# Side-chain preferences of a minibinder against a CPCC domain protein

The target was a cysteine-rich CPCC domain-containing protein from a Clostridiales bacterium, and the sequence used may represent just one of its domains.

Target sequence: MNIGIECPVCGRDKFEDFSDLDSCSVCGWKINVVQYDDHDYSNGNNALSVNECKLEWSLLNNEKTKDTAQKLKSEFTEAMHGLRREFREKGRIKSGMTCDEIRQREIKEREGYVERLEELNKA

Starting binder, 86 residues: MLNKFDFSIGANILALLRNLFFQGGLDDDELKEMLKEIKENHPDKYKKYKEFMNSDEAREFVKEFKDKGYEELKDKLKEYVEEILS

A model of the two together, with the target as the first chain:
């Protein structure tokens, strides 16, 4: 019997394999072999690493932090979408390669977001 | 509209692999559309892509990439694309 690949963030869904761009139906984590094998790897089709996603997930499910965590997540999501629109308008998307400048800005947005999640977790 | 994501099939597979192994410039919708086009228009290459992504070879390649980055390993990534295309 094939038991599948358990979602490493929430543990509540399973994926069939690593080839498609399936998302966990519970927490939204997107299957990625690199991030699955290294839970600290933040460079994949999930902006956050598995461990960062676990932090985010815990804060979204904590009554004391969920409203703030959702606000922070919404702001981060909008910032990332804005950067991708800018890159697309500059024509770099057709090559499948990110402009180094846009990539560094995305990294900074992720780092800032994670820092705010960590601060929220300590509060 | 006809040329949106209308790279050669090799370039599309390279872009897909680069985005999956490294943080690339494509968002989820773009990656899904690219994968859908490969699956629908090149099912033989999609099958090879799927076999690679689930192979022990891909898992060993992941370990190598984490230490070296794209620029150091881009030629090796292109070799895998060539195997998928063959």
């Amino acid at each position: 019997m094939n038991i599948g690949i358990e979602c490493p963030v929430c543990g509540r869904d399973k994926f069939e394999d690593f080839s498609d761009l399936d998302s966990c139906s519970v927490c939204g984590w997107k299957i990625n072999v690199v991030q699955y094998d290294d839970h600290d790897y933040s460079n994949g089709n999930n902006a956050l690493s598995v461990n960062e996603c676990k932090l985010e997930w815990s804060l979204l499910n904590n009554e004391k932090t969920k409203d703030t965590a959702q606000k922070l997540k919404s702001e981060f999501t909008e910032a990332m979408h804005g950067l991708r629109r800018e890159f697309r308008e500059k024509g770099r998307i057709k090559s499948g390669m990110t402009c180094d400048e846009i990539r560094q800005r995305e990294i900074k947005e992720r780092e800032g977001y994670v820092e705010r999640l960590e601060e929220l977790n300590k509060a | 509209m006809l040329n949106k994501f209308d790279f050669s099939i090799g370039a599309n597979i390279l872009a897909l692999l680069r985005n999956l192994f490294f943080q690339g410039g494509l968002d989820d919708d773009e990656l899904k559309e690219m994968l859908k086009e490969i699956k629908e228009n090149h099912p033989d290459k999609y099958k090879k892509y799927k076999e690679f992504m689930n192979s022990d070879e891909a898992r060993e390649f992941v370990k190598e990439f984490k230490d070296k980055g794209y620029e150091e390993l881009k030629d090796k990534l292109k070799e895998y694309v060539e195997e998928i295309l063959s």

The site on the target comprised a largely acidic loop from E16 to L21, a stretch from K30 to N45 with a short helix, and a region from R84 to E106 that included the loop around M97. All structures and outcomes described here were computed from models of the complex, not measured. Each candidate carried one substitution in the binder and was compared with the best design so far.

## Helical contacts with the target's M97 and S19 loops

The first candidate, R18K, replaced an arginine in the binder's first helix that lay against target M97. Predicted binding was essentially unchanged, and the starting design was retained. The lysine found no stable partner, and binder Q23 left target N43. The contact with M97 therefore seemed dispensable here, at least with the positive charge preserved.

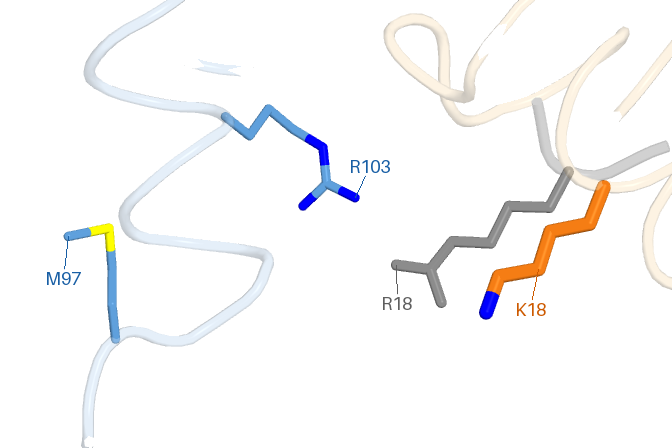
R18K near target M97 and R103, with the old side chain in gray, the new one in orange and target residues in blue. In every panel, a dashed line is a polar contact in that particular model; the description keeps to bonds found in a majority of the models.

In the third helix, Y49T replaced a tyrosine that rested on target S19 and hydrogen-bonded to its backbone. The result was a predicted loss. Threonine made no lasting contact and the binder shifted, separating binder F21, D27 and Y46 from target V34, R88 and D20, respectively. The short side chain probably could not span the gap that the ring had filled.

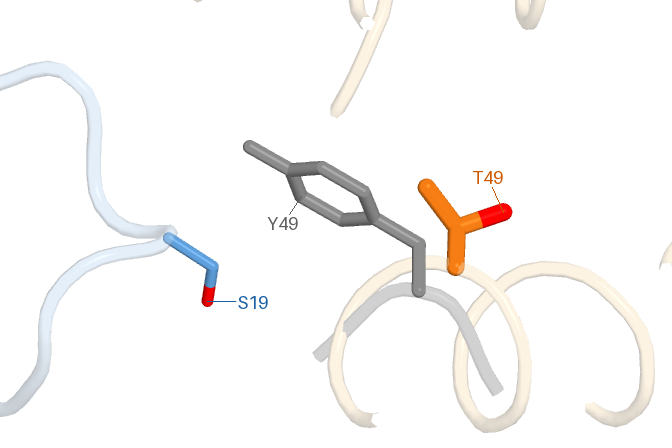
Y49T beside target S19.

One turn away, Y46F removed the hydroxyl through which the binder hydrogen-bonded to target D20. This brought a predicted gain, and the candidate became the best design so far. The phenylalanine only grazed target S19, while binder N19 and Q23 formed backbone hydrogen bonds with target N45 and N43, and binder L20 settled against target N32. Binder Y49 lost its hydrogen bond to target S19, and binder D27 its salt bridge to target R88. Releasing D20 may have let the binder sit more favorably elsewhere.

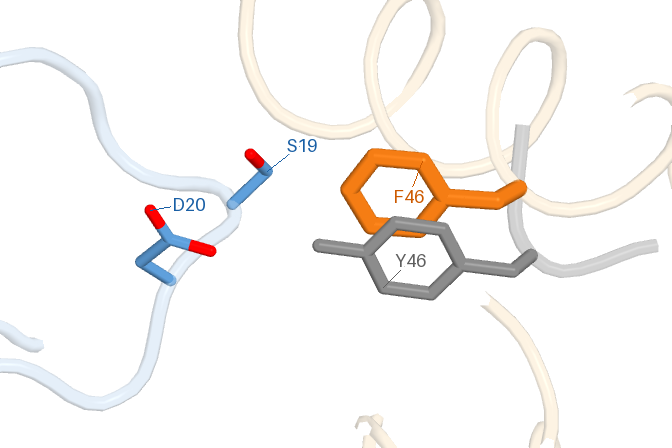
Y46F with target S19 and D20.

## The binder's central loop and the flanking helices

With F46 in place, Q23S shortened a loop residue that touched target N43 and A47 and shared a backbone hydrogen bond with N43. The models showed neither gain nor loss, and the substitution was not kept. Serine hydrogen-bonded to target E106 instead, apparently exchanging one set of polar contacts for another of similar value.

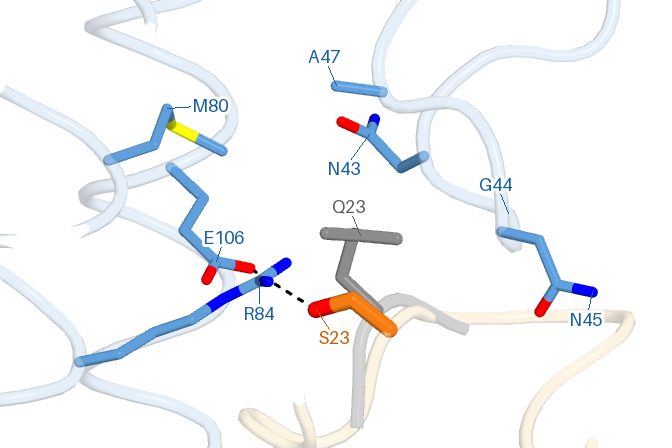
Q23S among target residues including N43, A47 and E106.

F21L altered the end of the first helix, where phenylalanine packed against target V34 and made a backbone hydrogen bond to target Y41. A predicted loss followed. The pose moved, leaving leucine in only faint contact with target V33 and V34, and the contacts that binder N19, L20 and Q23 had gained with Y46F disappeared. New contacts, including binder L31 on target L21, did not compensate. This hydrophobic patch appeared to need the broader surface of a ring.

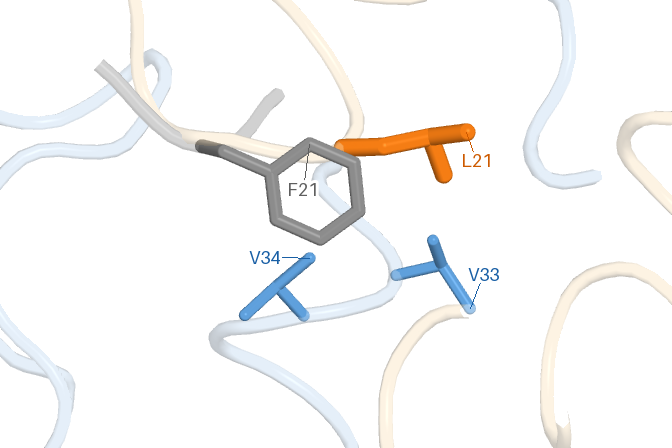
F21L near target V33 and V34, with the old binder superimposed on the new pose.

Y49A reduced to a methyl group the tyrosine that still rested on target S19. The predicted loss was large. Alanine had no steady contact with the target, and binder N19 and L20 lost contacts with target N45 and N32, although binder F21 reached target V33. As with threonine, the likely cause was missing bulk. Since the tyrosine's hydrogen bond was already absent, packing by its ring seemed to be what mattered.

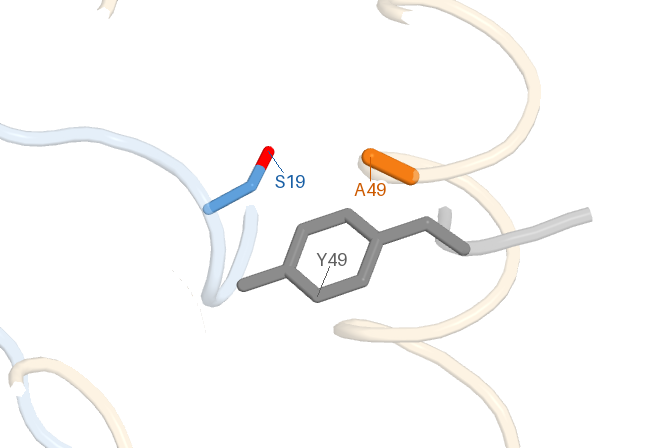
Y49A opposite target S19.

F22Y added a hydroxyl to a loop phenylalanine that only brushed target N43, G44 and R103. The candidate showed a predicted gain and became the best design so far, now carrying both Y22 and F46. The tyrosine lay against target T98 and R103 and hydrogen-bonded to target E106. Nearby, binder Q23 hydrogen-bonded to target K30, L26 met target G96, and D27 recovered its salt bridge to target R88, while the contacts gained with Y46F were given up. A hydroxyl is a good donor to a carboxylate, and it probably anchored a ring that had been loosely placed.

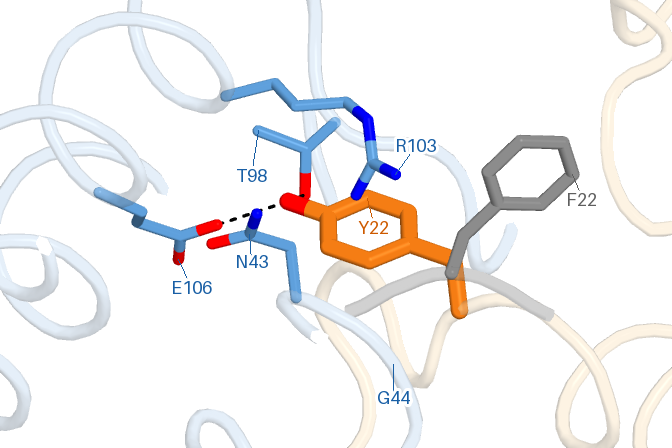
F22Y with target T98, R103 and E106, alongside N43 and G44.

R18E reversed the charge of the binder arginine, which now hydrogen-bonded to the backbone of target S95 as well as touching M97. This produced a predicted loss. Glutamate held neither contact, and the neighboring loop reverted to much the arrangement it had before F22Y. A carboxylate cannot donate a hydrogen bond to a backbone carbonyl, which may explain why it did not stay against the target.

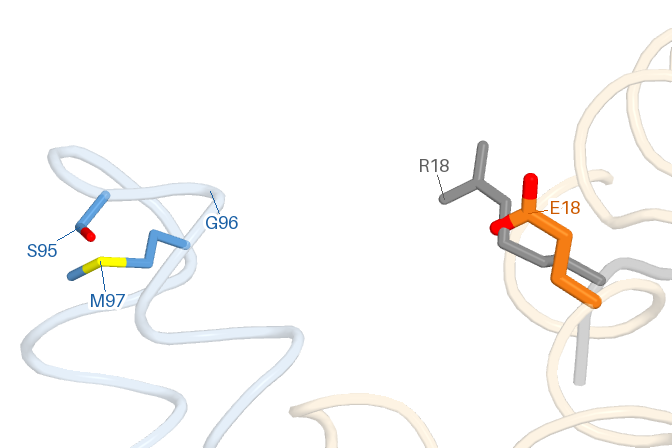
R18E beside target S95, G96 and M97.

## Packing along the acidic loop and at the opposite edge

M53S placed a small polar residue in the third helix, where methionine had covered target F18 and S19. It led to a large predicted loss. Serine retained S19 but not F18, and binder F21 lost its hold on both target V34 and Y41. Removing the nonpolar chain probably left the target's phenylalanine poorly covered and loosened the adjacent packing.

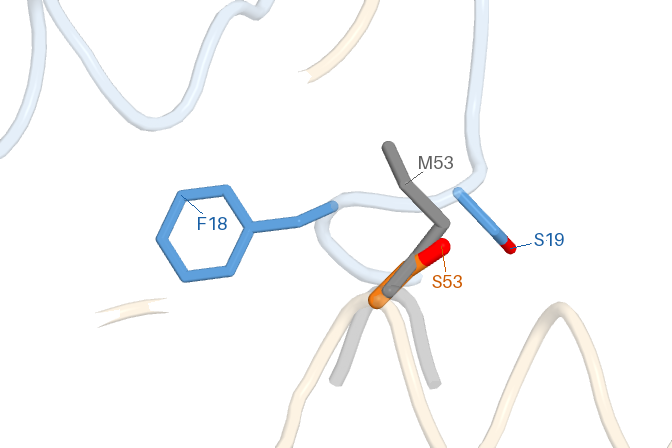
M53S facing target F18 and S19.

M53F put an aromatic ring in place of the same methionine against target F18 and S19. Here, too, the predicted loss was large. Both contacts persisted, and only the salt bridge from binder K50 to target E16 disappeared, so the contacts did not explain the size of the effect. A rigid ring may have fitted poorly in a space suited to a flexible chain.

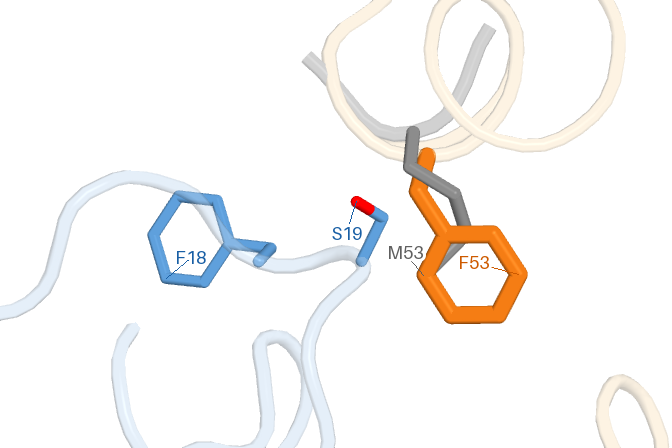
M53F against target F18 and S19.

F46V exchanged the binder ring that grazed target S19 for a small branched side chain. A large loss was predicted. Valine had no consistent contact with the target, and farther away binder R18 left target M97 and Q23 left target K30. Because the phenylalanine had made so little direct contact, its ring may have served mainly to support the binder's own helices, a role that tyrosine could also fill.

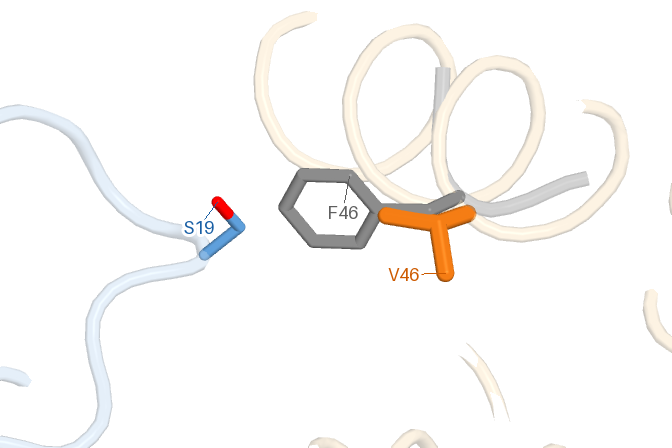
F46V near target S19.

R18D introduced a short acidic residue in place of the arginine that engaged target S95 and M97. The outcome was a predicted loss. Aspartate kept neither partner and the binder moved: its Y22 picked up target G44 and R84, but F21, Q23 and L26 lost contacts with target Y41, K30 and G96. With lysine tolerated earlier and both acids unfavorable, the position seemed to prefer a long, positive side chain, although lysine had been tested on a different background.

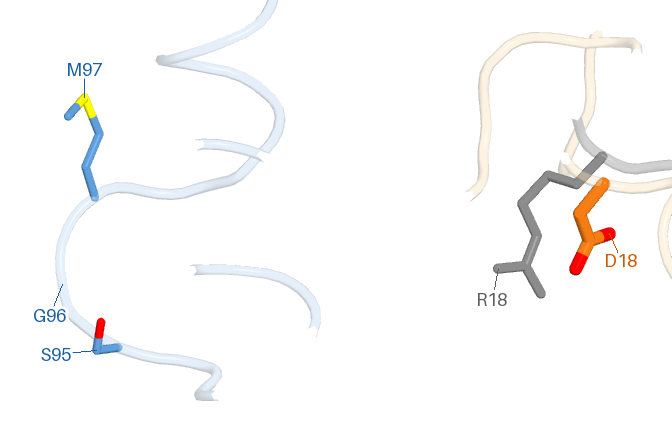
R18D next to target S95, G96 and M97.

In the second helix, L35V shortened a binder leucine that lay against target L21. It registered a predicted loss. Valine still reached L21, but binder K32 no longer did, and the backbone hydrogen bond from binder G25 to target R88 was lost. Valine's shorter reach and weaker preference for helices could both have contributed.

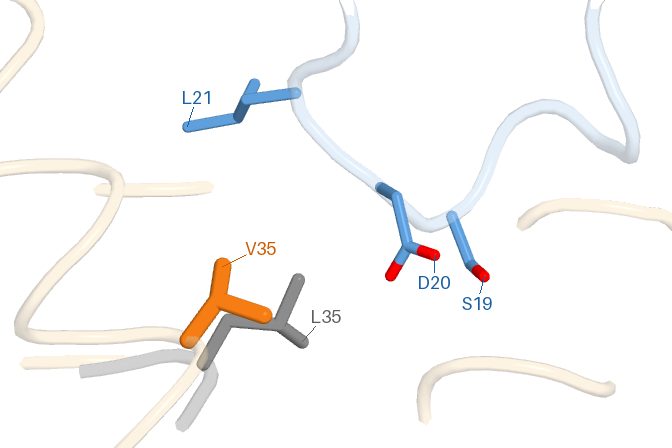
L35V with target S19, D20 and L21.

N54H replaced a binder asparagine that touched target D17 and hydrogen-bonded to the backbone of target F18. The candidate showed a large predicted loss. Histidine preserved both interactions and added packing on F18, and binder K39 formed a salt bridge with target D20. However, binder Q23, G25 and K50 lost their links to target K30, R88 and E16. The local contacts offered no clear explanation, though the bulkier ring may have strained the fit.

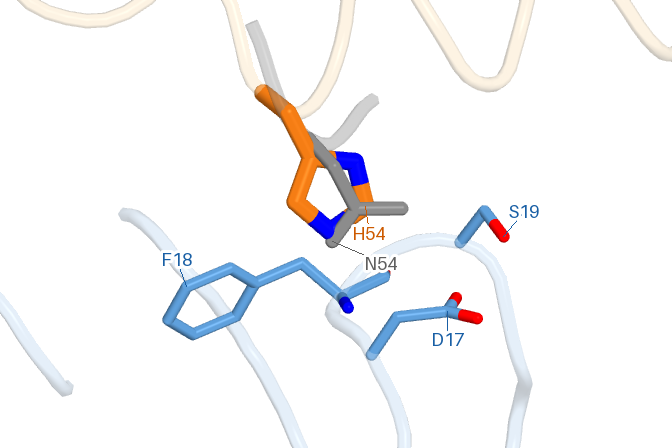
H54 of the N54H candidate beside target D17, F18 and S19.

Y49N substituted a small amide for the binder tyrosine resting on target S19. The predicted loss was large. The complex could not be modelled with confidence, so no new contacts could be assigned. Together with threonine and alanine, asparagine suggested that a small side chain, polar or not, could not replace the ring.

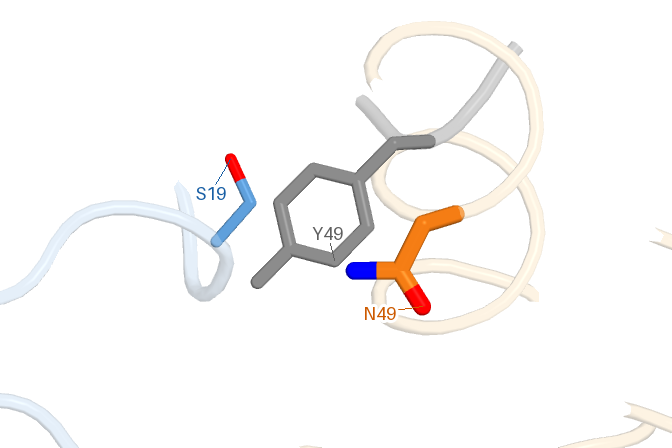
Y49N and target S19.

M53L exchanged the methionine over target F18 and S19 for a branched side chain of similar size. This gave a predicted loss, milder than those with serine or phenylalanine. Leucine touched both residues, but the salt bridges from binder K50 to target E16 and from D27 to target R88 were lost as the central loop returned toward its earlier arrangement. All three replacements were consistent with a space best filled by a slender, flexible, nonpolar chain.

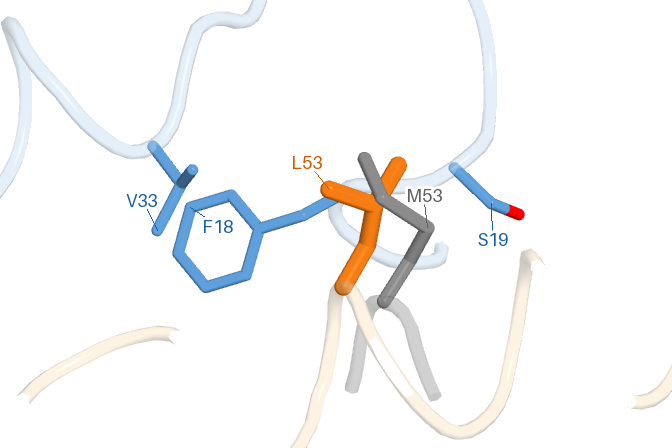
M53L among target F18, S19 and V33.

## What the target favors in a binder

The best design overall combined Y46F and F22Y. It had a confidently modelled interface and showed a large predicted gain over the start.

Final binder: MLNKFDFSIGANILALLRNLFYQGGLDDDELKEMLKEIKENHPDKFKKYKEFMNSDEAREFVKEFKDKGYEELKDKLKEYVEEILS

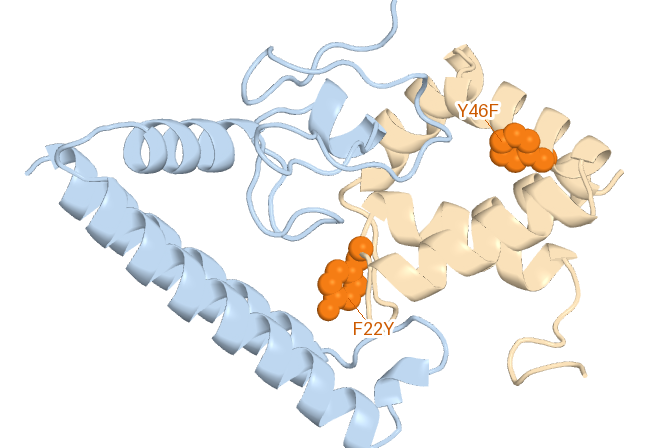
The final complex, with the target in pale blue, the binder in pale orange and the side chains that differ from the start as orange spheres.

Along the target's acidic loop, the predictions favored close complementarity of shape: tyrosine at binder position 49 against S19, methionine at 53 over F18 and S19, a compact asparagine at 54, and leucine at 35 against L21. Position 46 did best with phenylalanine, retaining the ring without the hydroxyl.

Elsewhere, the models favored phenylalanine at binder position 21 against target V34, tyrosine at 22 to reach target E106, and a long basic residue at 18, while position 23 accepted glutamine or serine. Salt bridges completed the modelled interface, joining binder D27 and E30 to target R88, D28 to K30, K50 to E16 and D17, R59 to D37, and K66 to D38, though none of these binder residues was varied.

The predictions disfavored acids at binder position 18, small residues at 46 and 49, leucine at 21, valine at 35, histidine at 54, and every tested replacement for methionine at 53. Keeping or adding a contact was not sufficient for a predicted gain, which appeared to depend on how well the whole binder sat against the target.